Target, a helix-turn-helix domain protein from Rhodobacterales: MKSFQNVQNGRSPNSPEMMDRNMRPSEAASYTGLSESTLAKLRMRHKRDHGPRYIKISGCVIYRRSDLDDWMDQHVVGGAGK

Starting antibody Fv: VH: QVQLVQSGAEVKKPGSSVKVSCKASGGTEKIYSDSWVRQAPGQGLEWMGSIGSVRGEKNYAQKFQGRVTITADESTSTAYMELSSLRSEDTAVYYCARFNLLAFDHWGQGTLVTVSS VL: DIQMTQSPSSVSASVGDRVTITCRASQGVDNDLNWYQQKPGKAPKLLIYAASSLESGVPSRFSGSGSGTDFTLTISSLQPEDFATYYCQQDYEMFTFGQGTKVEIK

Predicted structure:
């Protein structure tokens, strides 16, 4: 039989902070509904003020789910503004 | 629709600085950047730099790095471009232009800056 | 930097003519290419964004095509108000304008 660890391990947080997730660009694209190409264009320095925050470690790009959610909330049509 | 209104024409001596303002009114967009684009007499358009509306991130064309400073005052909806160490080649019309992520869809009327002895 | 080269530098044309202006990027820019019209003493006006999308309020005689490195602005039937200078501009990496194409009467 196969291990239950693949189903359980990364997905059962005990606190709000532990519910956050690190996503590679492919997972972030799937999560946001945008293409990886669109996310990549939003990381270019002249456009990244318009894009979600991200982490860059040794050339690898990582998105946190909370940062993607915050960014998408800024784009809600009909949402609150001041 | 947003309207961009720039400060008036200026005459400057070589070696001095100029600061041009660009006041936005009438718009509701929260996600944009404001760029400065200049045009010397009889010449084409030249992008100088930008400032973003979300985090205030600044970007400068390499040619102007070190001489241009772009800032914004959110409380007055005004962007500024300061160009230092002016020389005669800096004589141009300076435009502010708003980038909506797709294109520069709004432009100020332009500010003529003349640099002469 | 990505250089944008327009061709021709100028064109003389009559009302009703089809006018074609090309823009070549020194490297691929996907469809991140915009076109502007500028009349003397006026600020540029957006015509086309994303290579082929017509800006609101722009007459349908204007069209854009291309992707990657080669782009075209076409005016299908030139009108008196179309005599102006046209600029392409890429936004793939920073912002660069072409040198302009002046469309003149005759």

The site ran from target Lys41 to Arg53, a basic stretch of helix and loop containing one acid, Asp49, and extended to a helix bearing Gln74 and His75. Heavy-chain CDR-H2 lay against target Asp49, while the light chain faced Lys41 and Met44 through Lys47. Each chain is numbered sequentially, not by an antibody scheme. All structures and binding outcomes here are computed predictions, with no measurements behind them. Each candidate was compared with the reference, the best design up to that point.

## Candidate 1

Heavy-chain Ser33Asp + Val54Gly was predicted to be strongly unfavorable for binding. Ser33 had grazed target His50, and Val54 had packed against target Asp49 and hydrogen-bonded to it through its backbone. The candidate could not be placed reliably. Adding an acid near Asp49 or removing the valine's packing could each have been responsible.

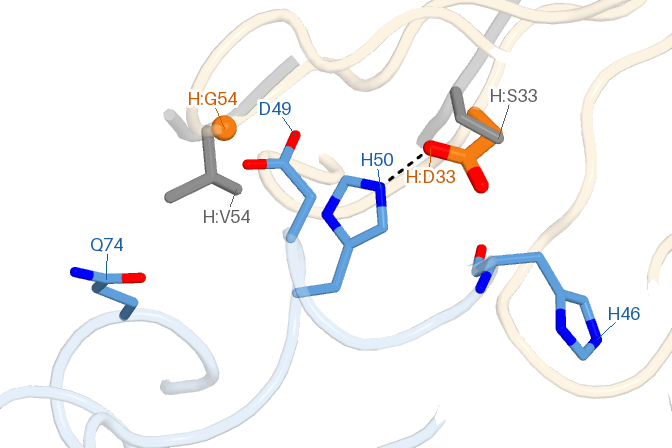
Heavy-chain Ser33Asp + Val54Gly near target Asp49 and His50, with old side chains gray, new ones orange and target residues blue. Dashes in these pictures mark polar contacts in a single prediction; only those that persist from model to model count as bonds in the text.

## Candidate 2

With light-chain Glu93Asp + Met94Gln, predicted binding improved over the reference. Asp93 kept the packing on target Met44 and added a salt bridge to Arg45. Gln94 still packed on target Arg45 and kept its backbone hydrogen bond to His46, but no longer packed on that histidine, which heavy-chain Asn59 now did. The salt bridge was a plausible source of the gain, though neither mutation was tested alone. Both were carried forward.

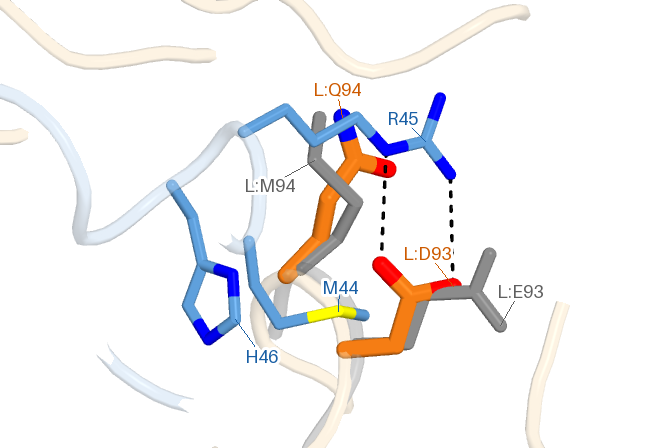
Light-chain Glu93Asp + Met94Gln beside target Met44, Arg45 and His46.

## Candidate 3

The consequence of light-chain Asp30Thr + Asp32Asn was greatly weakened predicted binding. Both aspartates had formed salt bridges with target Lys41, and no dependable pose emerged without them. Neutral replacements can accept hydrogen bonds but cannot balance a lysine's charge, which probably mattered here.

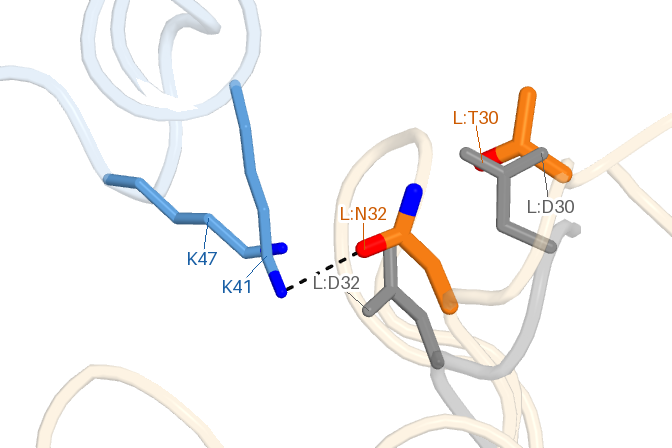
Light-chain Asp30Thr + Asp32Asn with target Lys41 and Lys47.

## Candidate 4

The binder was altered by heavy-chain Arg55Lys + light-chain Asp32Trp, and its modelled grip loosened sharply. Arg55 had hydrogen-bonded to the backbone of target Arg48, Asp49 and Gly51, an array that lysine's single amine would struggle to reproduce. Tryptophan also removed an acid facing target Lys41. The candidate's position was too uncertain to show new contacts.

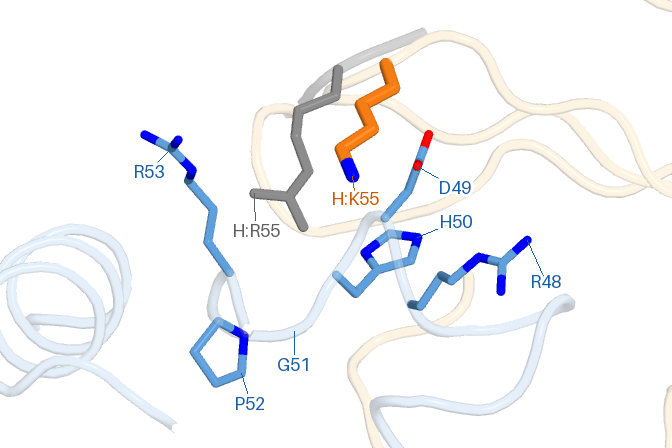
Heavy-chain Arg55Lys beside target Arg48 through Arg53.

## Candidate 5

Light-chain Asp30Ser + Asp91Asn had a strongly unfavorable predicted effect. Asp30 had paired with target Lys41, while Asp91 had packed on target Lys47 and formed a salt bridge with it. No trustworthy complex resulted. Asparagine nearly matches aspartate in shape, so lost charge at one or both positions seemed the likeliest cause.

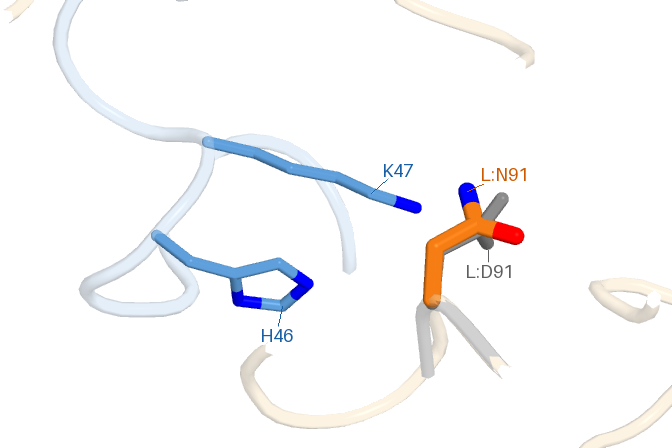
Light-chain Asp91Asn, laid onto the earlier design's pose, with target His46 and Lys47.

## Candidate 6

Under heavy-chain Phe99Leu + light-chain Tyr92Asn, predicted binding deteriorated. Leu99 kept the packing on target Lys47 and added His50, and position 92 made only glancing contacts either way. These local changes did not explain the decline. Elsewhere, heavy-chain Arg55 gained a salt bridge to target Asp49 but lost its hydrogen bonds to the backbone of Asp49 and Gly51, and heavy-chain Ile31 left target His75.

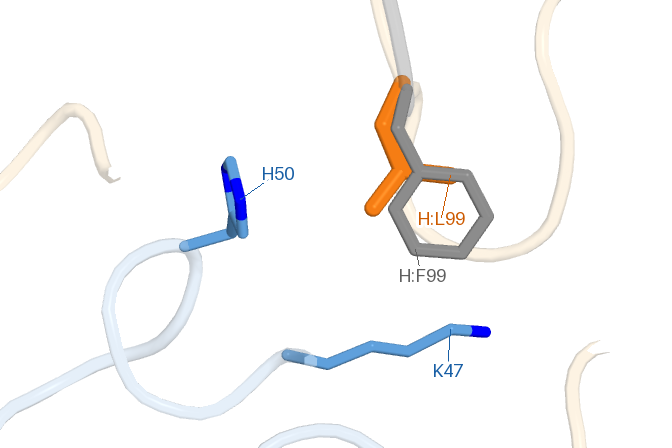
Heavy-chain Phe99Leu with target Lys47 and His50, the old binder laid onto the new pose.

## Candidate 7

Heavy-chain Ser53Arg + light-chain Phe95Asp resulted in much weaker predicted binding. Ser53 had made a backbone hydrogen bond to target Asp49, and Phe95 had packed on target His46. The model found no convincing placement. Arginine may have crowded the loop around Asp49, or aspartate may have been a poor substitute for a ring against histidine.

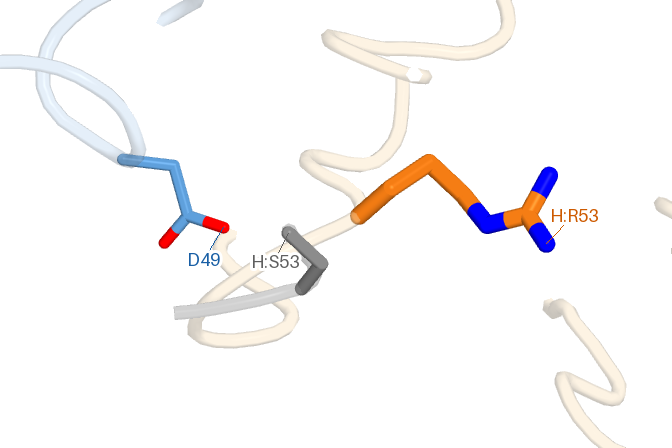
Heavy-chain Ser53Arg beside target Asp49.

## Candidate 8

Heavy-chain Val54Gln was introduced alone, and the predicted grip tightened. Gln54 gave up valine's packing on target Asp49 but kept the backbone hydrogen bond, and its amide reached the backbone of target Asp49, His50 and Gly51. A long polar side chain apparently suited these exposed peptide groups, with which valine's side chain cannot hydrogen-bond. Heavy-chain Leu101 also gained packing on target Leu42 and Lys47, while heavy-chain Asn59 lost a hydrogen bond to target Arg45. This became the reference.

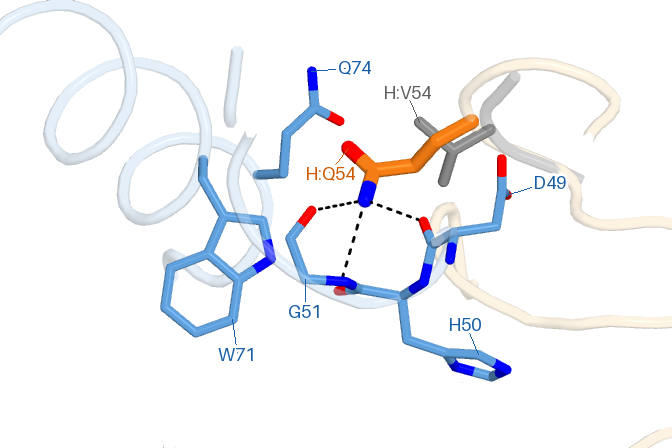
Heavy-chain Val54Gln with target Asp49, His50 and Gly51.

## Candidate 9

Heavy-chain Tyr32Thr + Gly56Arg was unfavorable for predicted binding. Tyr32 had brushed target Asp49 and His50, whereas Thr32 made no lasting contact. Arg56 turned glycine's faint contact with target Asp49 into a backbone hydrogen bond but formed no salt bridge. Heavy-chain Ile31 lost its packing on target His50, and heavy-chain Leu101 lost Leu42 and Lys47, suggesting that the neighboring loops had shifted.

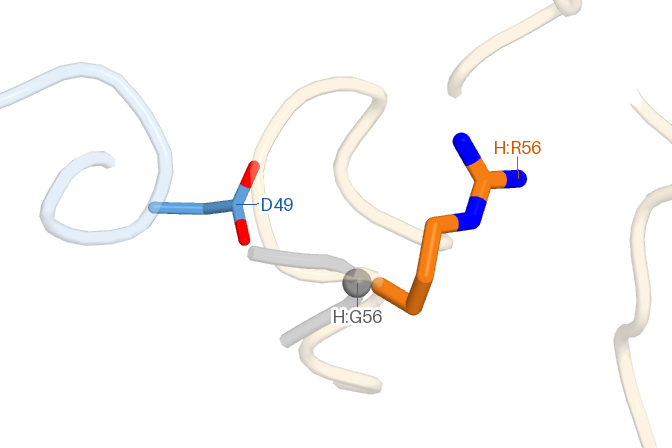
Heavy-chain Gly56Arg beside target Asp49.

## Candidate 10

With heavy-chain Tyr32Gln + Leu101Ile, modelled binding fell below the reference. Gln32 did not engage the target steadily. Leu101 had packed on target Leu42, Lys47 and His50, but Ile101 retained only Leu42, perhaps because it branches closer to the backbone. Heavy-chain Ile31 again lost target His50, as it had with the previous Tyr32 replacement, so the tyrosine may have supported its neighbor.

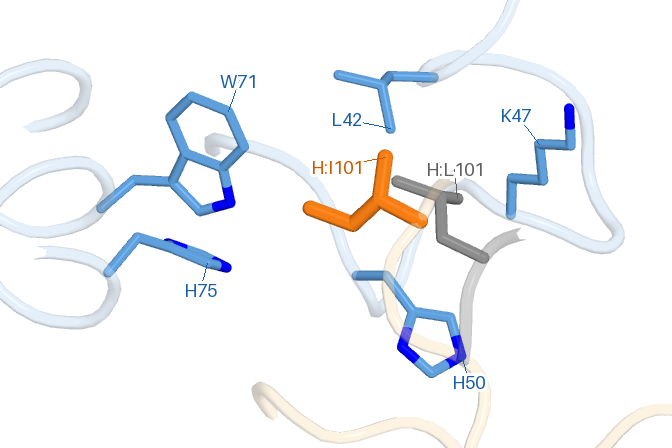
Heavy-chain Leu101Ile with target Leu42, Lys47 and His50.

## Candidate 11

Heavy-chain Thr28Arg + Ile31Val led to strengthened predicted binding. Position 28 had no persistent target contact before or after. Val31 kept isoleucine's packing on target His50 and Gln74 and added His75, so the smaller side chain may have fitted this helix better. An indirect contribution from Arg28 could not be excluded, and both mutations entered the reference.

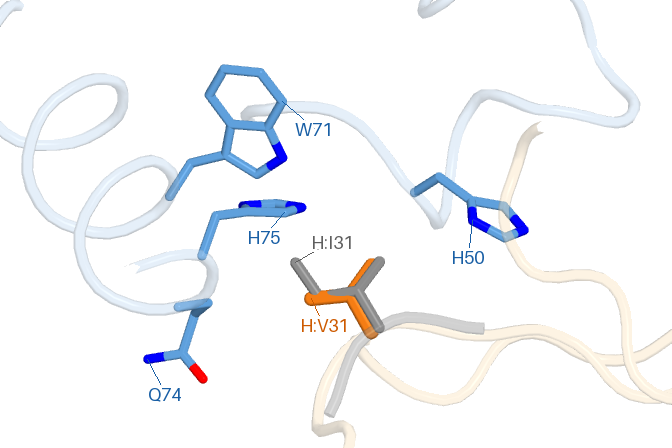
Heavy-chain Ile31Val with target His50, Gln74 and His75.

## Candidate 12

The binder received heavy-chain Gln54Asn + Phe99Thr, and its predicted grip loosened. The shorter Asn54 still bonded to target Asp49 and gained a hydrogen bond to Gln74, but missed the backbone of His50 and Gly51. Thr99 only skimmed target His50, where phenylalanine had packed on both Lys47 and His50. Heavy-chain Ser33 also lost a hydrogen bond to target His50, leaving that residue less well held.

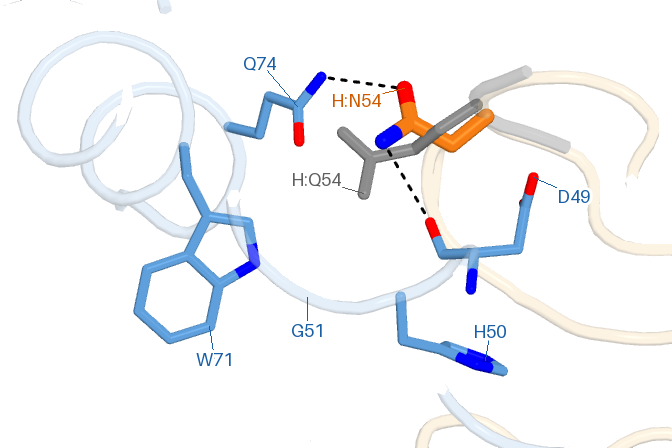
Heavy-chain Gln54Asn with target Asp49, His50, Gly51 and Gln74.

## Candidate 13

Heavy-chain Arg55Ser alone was strongly unfavorable in the prediction. Ser55 hydrogen-bonded to target Asp49 but lost arginine's bonds to the backbone of Arg48, Asp49 and Gly51, along with its packing on Asp49 and Arg53. Heavy-chain Val31 also left target Gln74 and His75, and new light-chain contacts with the target's lysines did not compensate. Arginine's reach and multiple donors appeared to anchor this side of the interface.

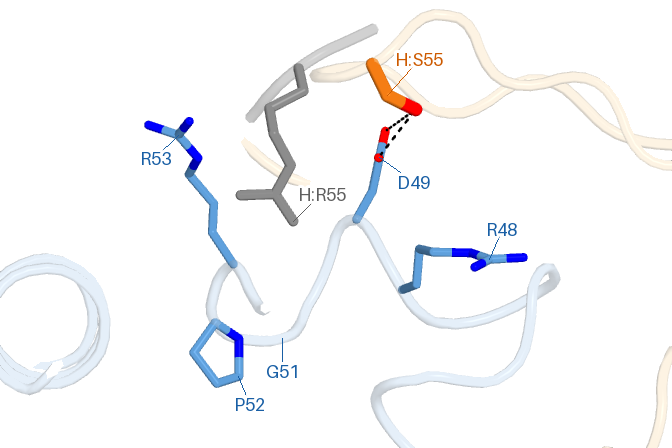
Heavy-chain Arg55Ser with target Arg48, Asp49, Gly51 and Arg53.

## Candidate 14

With heavy-chain Ser33Leu, predicted binding deteriorated steeply. Leu33 still packed on target His50, but a backbone hydrogen bond replaced the one from serine's hydroxyl. Heavy-chain Gln54 lost its bonds to the backbone of target Asp49, His50 and Gly51. Together with the earlier aspartate variant, this suggested that position 33 needed a small, neutral, polar residue.

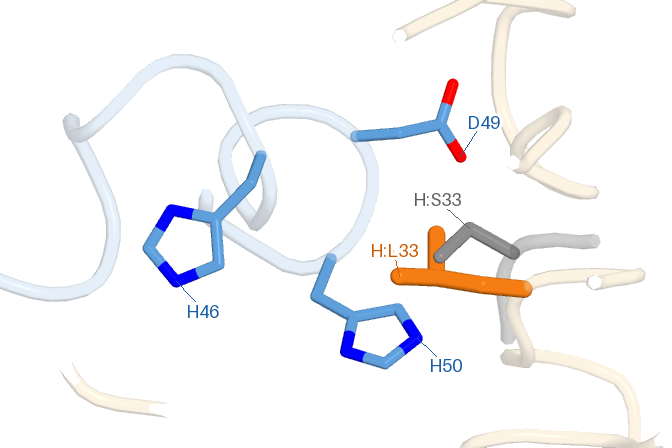
Heavy-chain Ser33Leu with target His46, Asp49 and His50.

## Candidate 15

The consequence of heavy-chain Glu57Ser + Asn59Gln was far weaker predicted binding. Ser57 removed a like-charge approach to target Asp49 and hydrogen-bonded to it, but gave up the salt bridge and packing with target Arg48. Gln59 packed on target Arg45 and His46 as asparagine had. The contacts pointed to the loss of Arg48, although the two mutations were not separated.

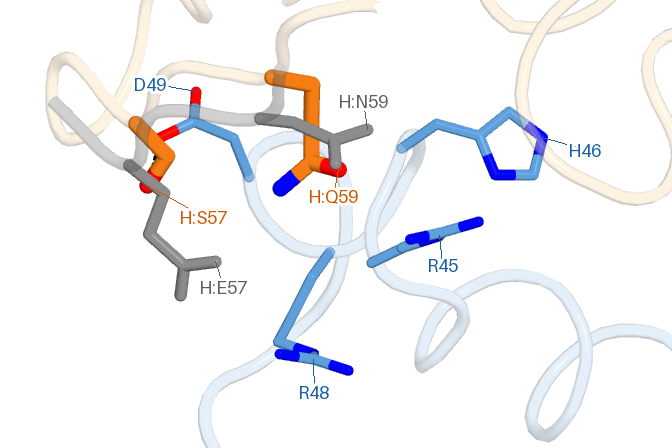
Heavy-chain Glu57Ser + Asn59Gln with target Arg45, His46, Arg48 and Asp49.

## Candidate 16

The binder was changed by heavy-chain Gly56Asp + light-chain Phe95Val, and its computed grip slackened greatly. Asp56 lost glycine's backbone hydrogen bond to target Asp49, possibly through repulsion between the acids, and Val95 lost the packing on target His46. Heavy-chain Gln54 also lost its bonds to the backbone of target Asp49 and His50.

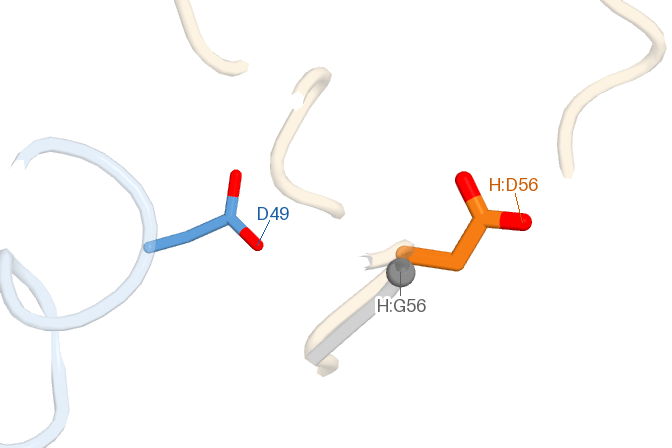
Heavy-chain Gly56Asp beside target Asp49.

## The final design and what the target favored

The best design overall was candidate 11: VH: QVQLVQSGAEVKKPGSSVKVSCKASGGREKVYSDSWVRQAPGQGLEWMGSIGSQRGEKNYAQKFQGRVTITADESTSTAYMELSSLRSEDTAVYYCARFNLLAFDHWGQGTLVTVSS VL: DIQMTQSPSSVSASVGDRVTITCRASQGVDNDLNWYQQKPGKAPKLLIYAASSLESGVPSRFSGSGSGTDFTLTISSLQPEDFATYYCQQDYDQFTFGQGTKVEIK

It carried heavy-chain Thr28Arg + Ile31Val + Val54Gln and light-chain Glu93Asp + Met94Gln. It was predicted to bind far better than the starting Fv, with moderate confidence in the modelled interface.

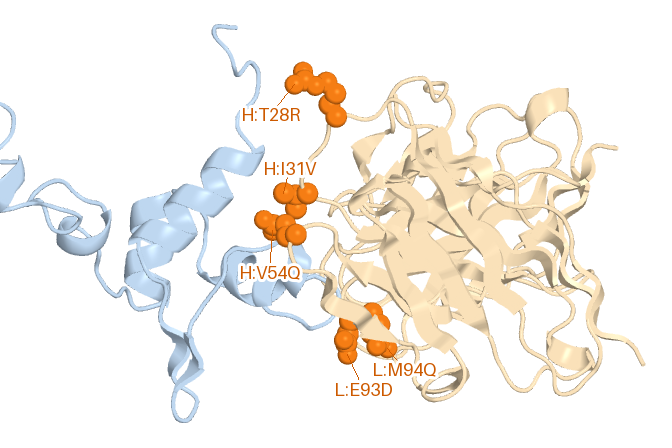
The final complex, target pale blue and binder pale orange, with side chains that differ from the start as orange spheres.

The predictions favored long hydrogen-bond donors against the backbone of target Arg48 through Gly51, supplied by heavy-chain Gln54 and Arg55, and a small hydroxyl at heavy-chain Ser33 beside target His50. These three positions had the clearest evidence, since each was mutated alone.

Paired mutations suggested that the target's basic residues wanted acidic partners: light-chain Asp30 and Asp32 for Lys41, Asp91 for Lys47 and Asp93 for Arg45, and heavy-chain Glu57 for Arg48. The favored packing came from heavy-chain Val31 against target His50, Gln74 and His75, heavy-chain Phe99 and Leu101 around target Lys47 and His50, and light-chain Phe95 on target His46.

The predictions argued against neutralizing those acids, shortening heavy-chain Arg55 or enlarging Ser33. More tentatively, they disfavored replacing the aromatic residues at heavy-chain 32 and 99 or light-chain 95, and putting large or charged side chains at heavy-chain Ser53 and Gly56, where the binder's backbone closed around target Asp49.